Editing a minibinder against a halobacterial winged helix protein

The target is a winged helix-turn-helix DNA-binding protein from Halobacteria, or possibly one domain of it.

Target sequence: MRESLRTTLEELPPSAKLVYKTLEYEGSLTQGQIASQSLLPSRTVRYALSTLQDEGVVDEELYIQDARKRLYSLSTDEEPGQFETTASA

Starting binder: SDEDLEDFKKAQQKALDSMENGASSEEIKKDMKNLYKAAERIAEKKKKKGKNVAKVNILQSKAKTAKSEKDLSDKEMADIFIFIVLMLKHL

The two are predicted to dock like this:
Amino acid sequence: MRESLRTTLEELPPSAKLVYKTLEYEGSLTQGQIASQSLLPSRTVRYALSTLQDEGVVDEELYIQDARKRLYSLSTDEEPGQFETTASA
Amino acid sequence: SDEDLEDFKKAQQKALDSMENGASSEEIKKDMKNLYKAAERIAEKKKKKGKNVAKVNILQSKAKTAKSEKDLSDKEMADIFIFIVLMLKHL
């Protein structure tokens, strides 16, 4: 299920909401950067990221400077329509 | 400053545990109040140094309003929790 209802922040645990908002504010971050910016323990961040990935709201990619790390960012896959952000004139 | 941040982190973890582990509303409210107090200590010191005064005033106003509210839902308390953590981190 990839509906926006499953990605609503209202249903997320507070720790997952905090990680989501941290990424929204900062952009792409490694796991360690998320922990630093959210003031959460690393284990809590890992669990929150797993939850967010299961909901389809967070993507991961390789961290170019150190392939053993991953960069996490909010998914941009909200709707495939190319005019969703264009209001009527 | 170091010890204020550690106090804040402890209060943050306590409040988070309460909200996610089904504590009573009274326990969650107590833990949130301790979080507000820890955040206000840091904010007041930053204000005395003249740093980020506008953000400090916003944080203090939010904490004051949250402490006086009687009927906050679990969702509203979680939203306030997130606001306080992110605002404090960027002071």

Every structure and effect described here was computed, not measured.

Predicted binding of the target deteriorated sharply after E20H + I82M. In the template, the best design so far, E20 on binder helix 1 lay against target P13 and P14 and hydrogen-bonded to S15. I82 on helix 4 rested on target K17, L18 and K21. The mutant could not be placed reliably, and either edit may have been responsible.

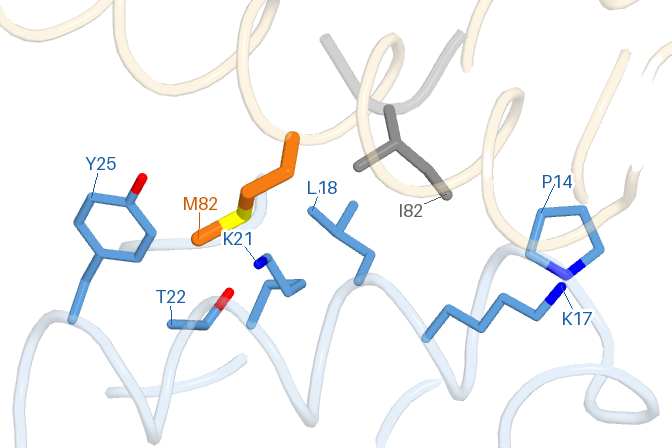
I82M beside target K17, L18 and K21, with the old side chain gray, the new one orange and target residues blue. The close-ups each come from a single predicted structure, whose polar contacts are dashed; some don't hold up in repeat predictions, and the text doesn't count them.

Consider F81Y + I82Y, which was predicted to make binding much worse. Both original residues covered target L18, and the mutant had no dependable bound structure. Tyrosine adds a hydroxyl at 81 and considerable bulk at 82, either of which might sit badly against a leucine.

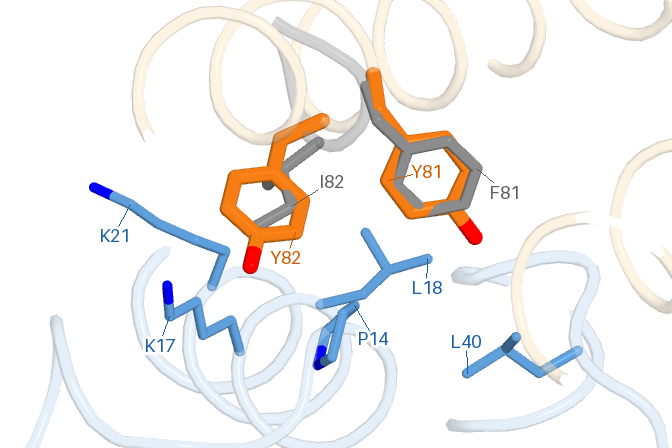
F81Y + I82Y near target P14, K17, L18 and K21.

With D79E + V85Q in place, modelled binding was far weaker than for the template. Binder D79 had only grazed target K17, while V85 sat against L18. The mutant's position was uncertain. A polar amide on that greasy patch is a plausible cause, though D79E may have contributed.

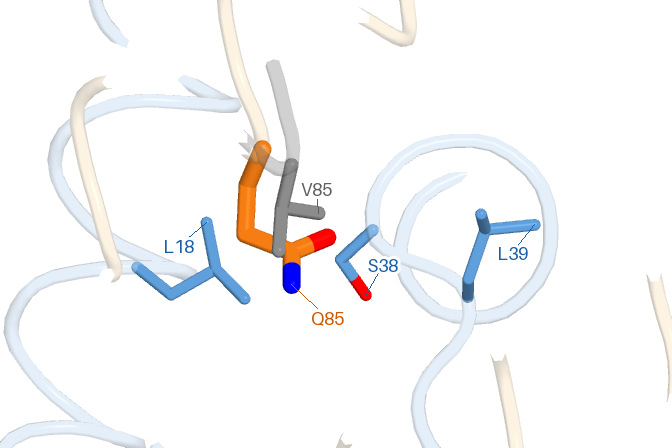
V85Q near target L18, S38 and L39.

The V85H substitution reduced predicted affinity. Histidine kept the contact with target L18, reached S38 and L39, and hydrogen-bonded to the S38 backbone. Around it, binder F81 gained target P14, and K89 formed polar links to target E26 and Q37. However, binder L86 lost target L18, and both Q12 and K89 stopped resting on target L39. The larger ring probably disturbed more useful packing than it supplied.

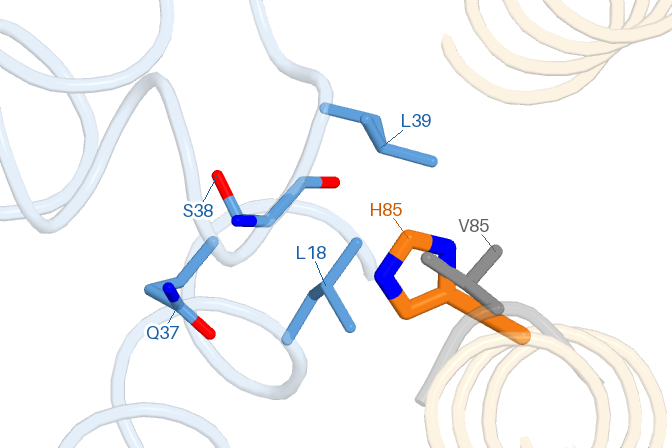
V85H among target L18, Q37, S38 and L39.

Introduced into the binder, E69A left the expected affinity about the same. This loop position made no lasting contact with the target as either glutamate or alanine. The starting design remained the template.

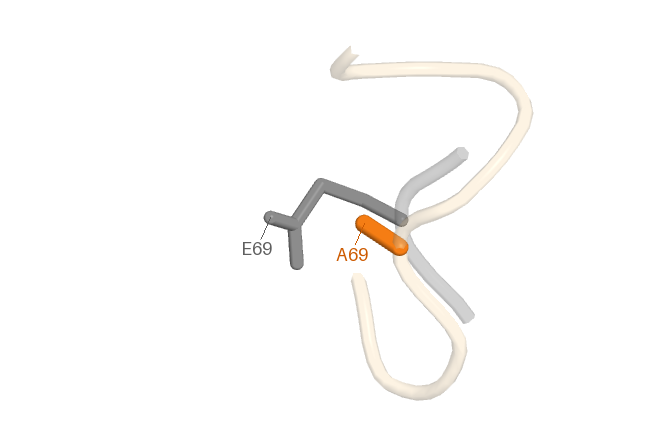
E69A, with no target residue close enough to draw.

For K47R + H90R, predicted binding improved over the template. Binder H90, at the end of helix 4, had leaned on target Y25 and hydrogen-bonded to E26. Arginine kept the Y25 contact, formed a salt bridge with E26 and added a hydrogen bond to Q37, as its long, positively charged side chain is well suited to do. Position 47 on helix 2 stayed clear of the target, so H90R was the likelier cause, although it was not tried alone. Both edits were carried forward.

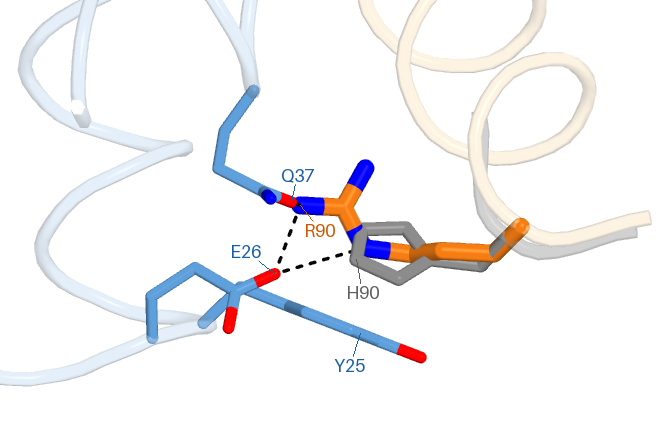
H90R beside target Y25, E26 and Q37.

Computed binding deteriorated badly after L16I + M19I. Binder L16 had touched target P14 and S15, but isoleucine kept only S15. Position 19 still met P14. Isoleucine branches close to the backbone and may fit this surface less well, though the small contact change hardly explains so large a drop.

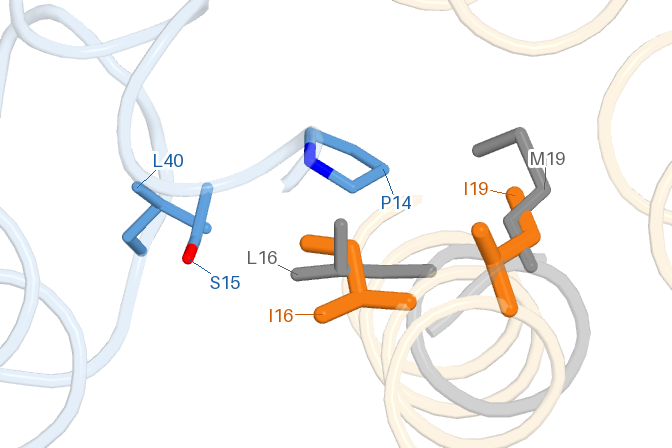
L16I + M19I near target P14, S15 and L40.

Next came E20G + K89L, which worsened predicted binding greatly. Glycine removed the side chain that had met target P13, P14 and S15, and it also tends to destabilize helices. Leucine replaced a lysine lying against the polar target Q37. With no trustworthy complex for the mutant, neither edit could be singled out.

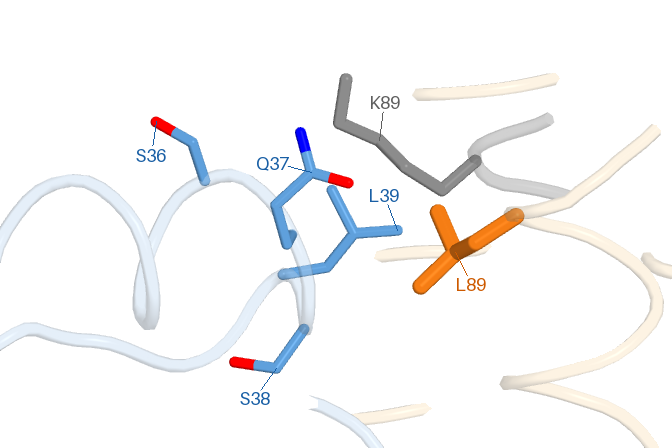
K89L near target S36, Q37, S38 and L39.

With F8K in place, binding was expected to be far weaker than for the template. The phenylalanine on binder helix 1 had rested on target L39, in a loop, and the mutant found no clear binding position. A flexible, charged lysine is probably a poor substitute for a broad ring against that leucine.

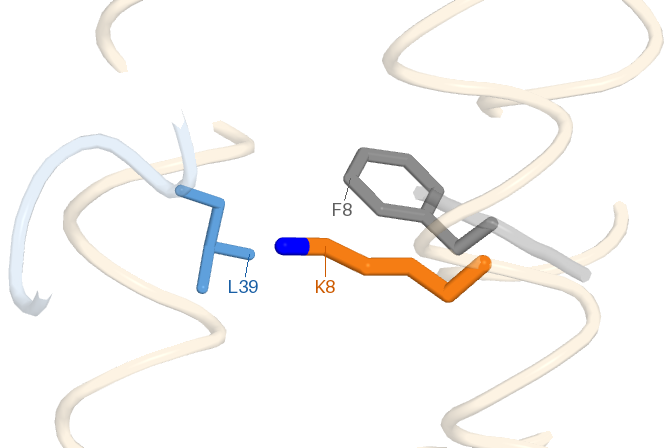
F8K beside target L39.

The Q12R substitution sharply reduced modelled affinity. Binder Q12 had lain against target L39 while hydrogen-bonding to the backbone of S38 and L39. The mutant could not be placed with any certainty. Arginine can also donate hydrogen bonds, but its extra length and charge may not suit the spacing of this loop.

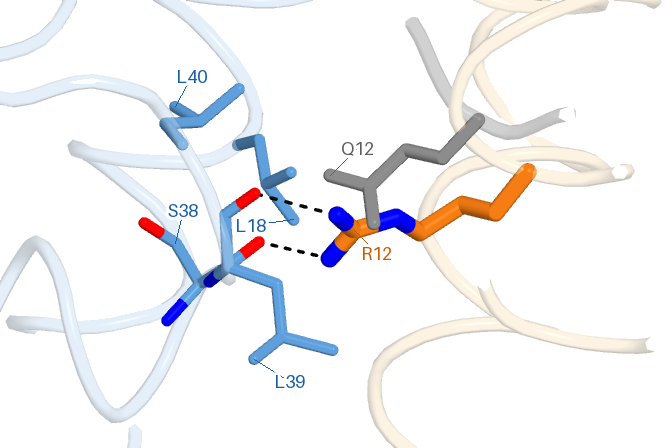
Q12R among target L18, S38, L39 and L40.

Introduced together, E20V + A78Y severely compromised predicted affinity. Valine cannot reproduce glutamate's side-chain hydrogen bonding to target S15, and tyrosine may have been too large where binder A78 had nestled against target P14. No reliable complex emerged to distinguish these explanations.

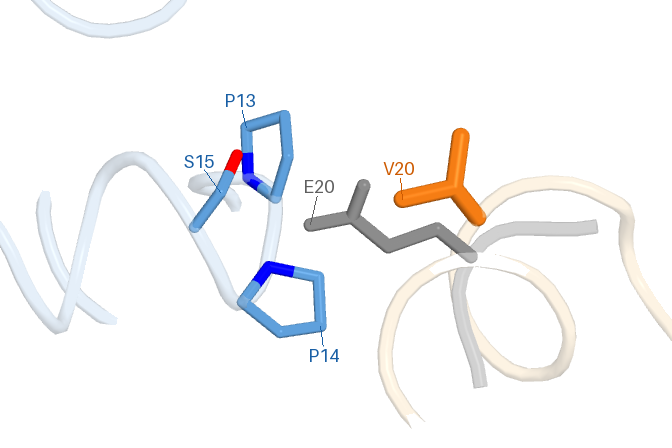
E20V beside target P13, P14 and S15.

For Q13L, computed binding improved over the template. The glutamine on binder helix 1 had only brushed target P41, whereas leucine settled against it. A proline ring offers a nonpolar surface, which probably suits leucine better than an amide. Q13L joined K47R + H90R in the template.

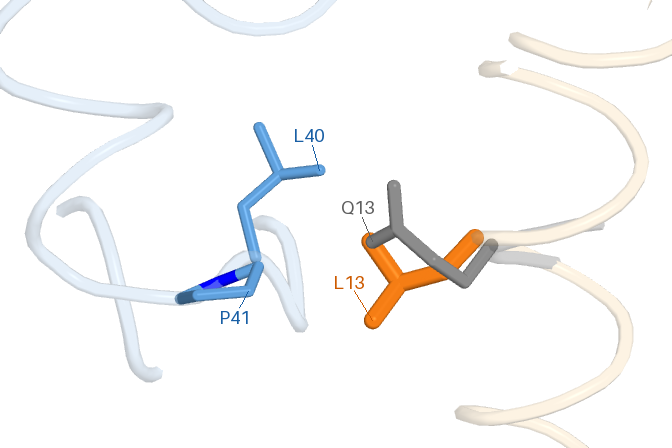
Q13L near target L40 and P41.

Predicted binding deteriorated steeply after L16F + L88I. Phenylalanine kept the contacts with target P14 and S15 and added L18 and L40, while position 88 only skimmed target L39 before and after. The contacts do not explain the loss, though the ring may have crowded the site. Touching more of the target did not guarantee a better result.

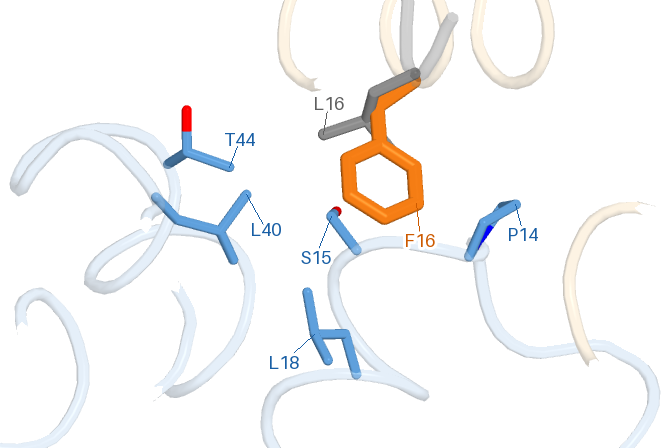
L16F among target P14, S15, L18 and L40.

Consider L86E + L88I, which made expected binding worse. Binder L86 had covered target L18, K21 and T22, but glutamate kept only K21, and position 88 lost its faint touch on target L39. Binder F81 gained target P14 and K89 hydrogen-bonded to target T22, yet A78 lost target P14 and R90 lost its salt bridge to target E26. This suggests that the site favors nonpolar coverage over an acid near K21, although L88I may share the responsibility.

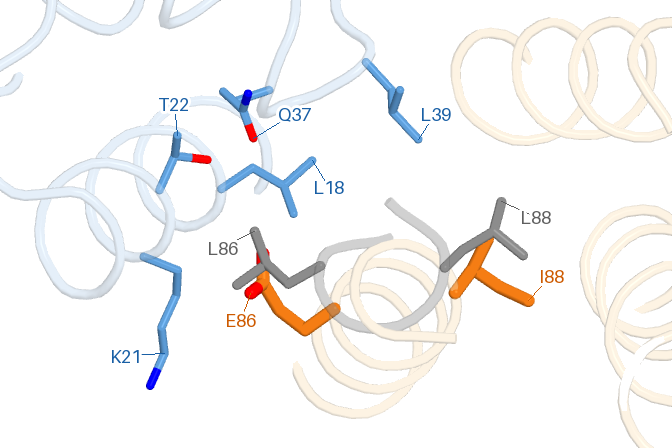
L86E + L88I near target L18, K21, T22 and L39.

With F8L in place, modelled binding was far weaker than for the template. Leucine still rested on target L39, so no lost contact accounted for the drop. Taken with F8K, this suggests that being nonpolar is not enough here, and that the ring's size or shape matters.

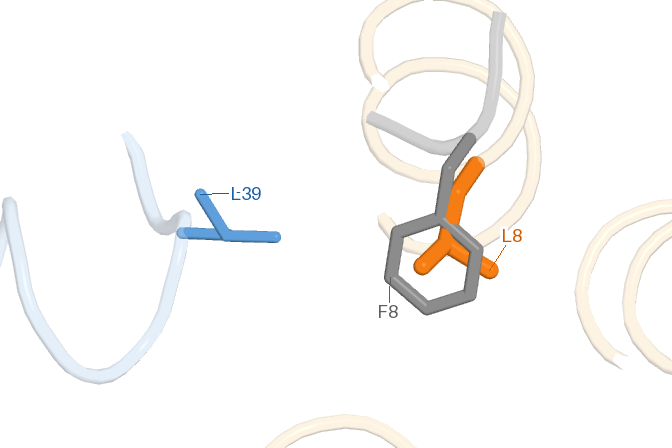
F8L beside target L39.

The R90N substitution greatly reduced predicted affinity. The short, neutral asparagine lost the salt bridge to target E26 and the hydrogen bond to Q37, and scarcely reached Y25. Binder K89 took over the bridge to E26 and Q12 gained target L40, without making up the loss. This single edit supported the idea that position 90 benefits from reach and positive charge.

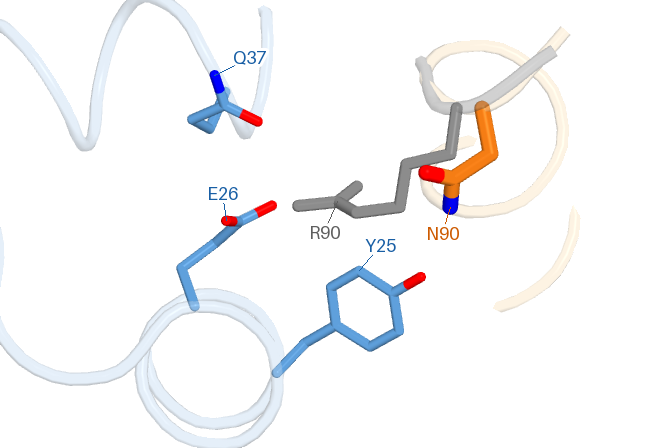
R90N near target Y25, E26 and Q37.

Introduced into the binder, F8I + V85A left the computed affinity badly compromised. Isoleucine made only glancing contact with target L39, and binder Q12 also stopped resting on that leucine. Alanine still touched target L18, though it has less surface to offer. The result agreed with the other replacements of F8, but V85A may have added to it.

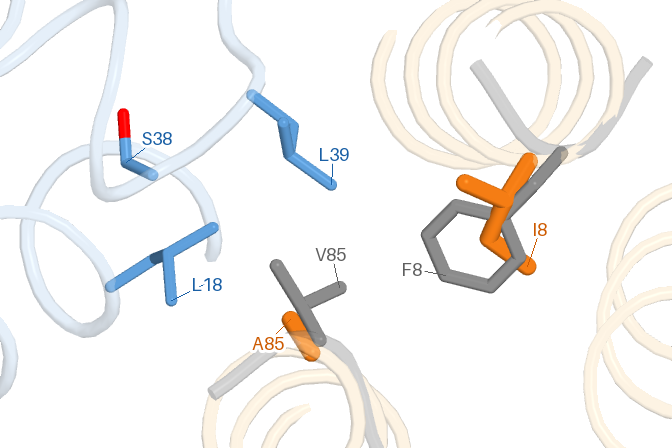
F8I + V85A near target L18, S38 and L39.

For F81Y + I82Y, now made on the updated template, predicted binding again deteriorated sharply. This time the complex could be read: Y81 kept target L18, and Y82 kept K17, L18 and K21. Elsewhere, binder Q12 stopped resting on target L39, A78 lost target P14 and L86 lost target L18. The tyrosines may have held their neighbors away from the surface.

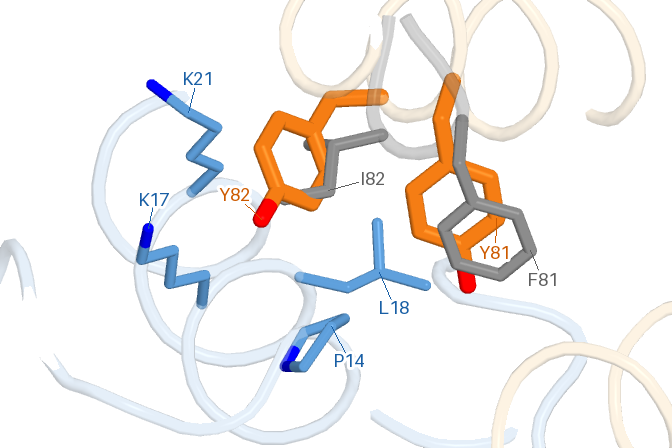
F81Y + I82Y beside target P14, K17, L18 and K21.

The best design overall carried Q13L + K47R + H90R. It was predicted to bind better than the starting binder, with a confidently modelled interface.

Final binder: SDEDLEDFKKAQLKALDSMENGASSEEIKKDMKNLYKAAERIAEKKRKKGKNVAKVNILQSKAKTAKSEKDLSDKEMADIFIFIVLMLKRL

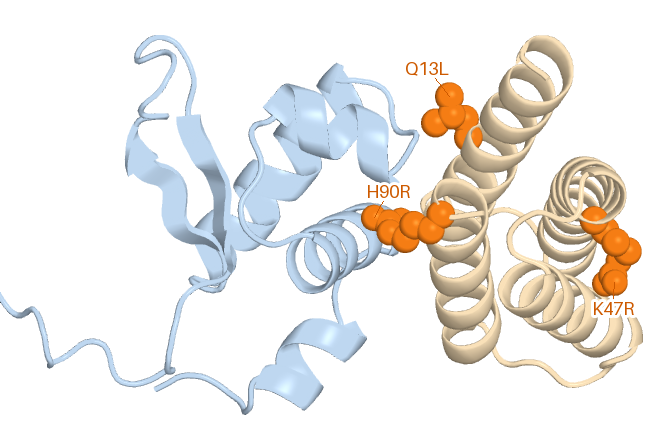
The final complex, with the target pale blue, the binder pale orange and the side chains that differ from the start as orange spheres.

For this target, the predictions favor a closely fitted, largely nonpolar face on binder helices 1 and 4, with a few well-placed polar groups. At the target's L39 loop, they favor phenylalanine at binder position 8, glutamine at 12 to hydrogen-bond with the backbone, and leucine at 13 against target P41. At the far end of helix 4, they favor arginine at 90, able to reach target Y25, E26 and Q37.

Between those sites, binder F81, I82, V85 and L86 cover target L18, while L16, M19 and A78 meet target P14 and E20 hydrogen-bonds to target S15. The predictions favor keeping these, although all except V85 were changed only in pairs. Binder L5, K9 and K89 also touch target L39 in the final model, and D79 forms a salt bridge with target K17, but their individual worth was not established.

The edits to avoid, by these predictions, are those that put polar or bulkier groups over target L18, crowd target P14, remove the ring at binder position 8, swap Q12 for arginine, give up the hydrogen bonds of E20, or leave position 90 short and neutral.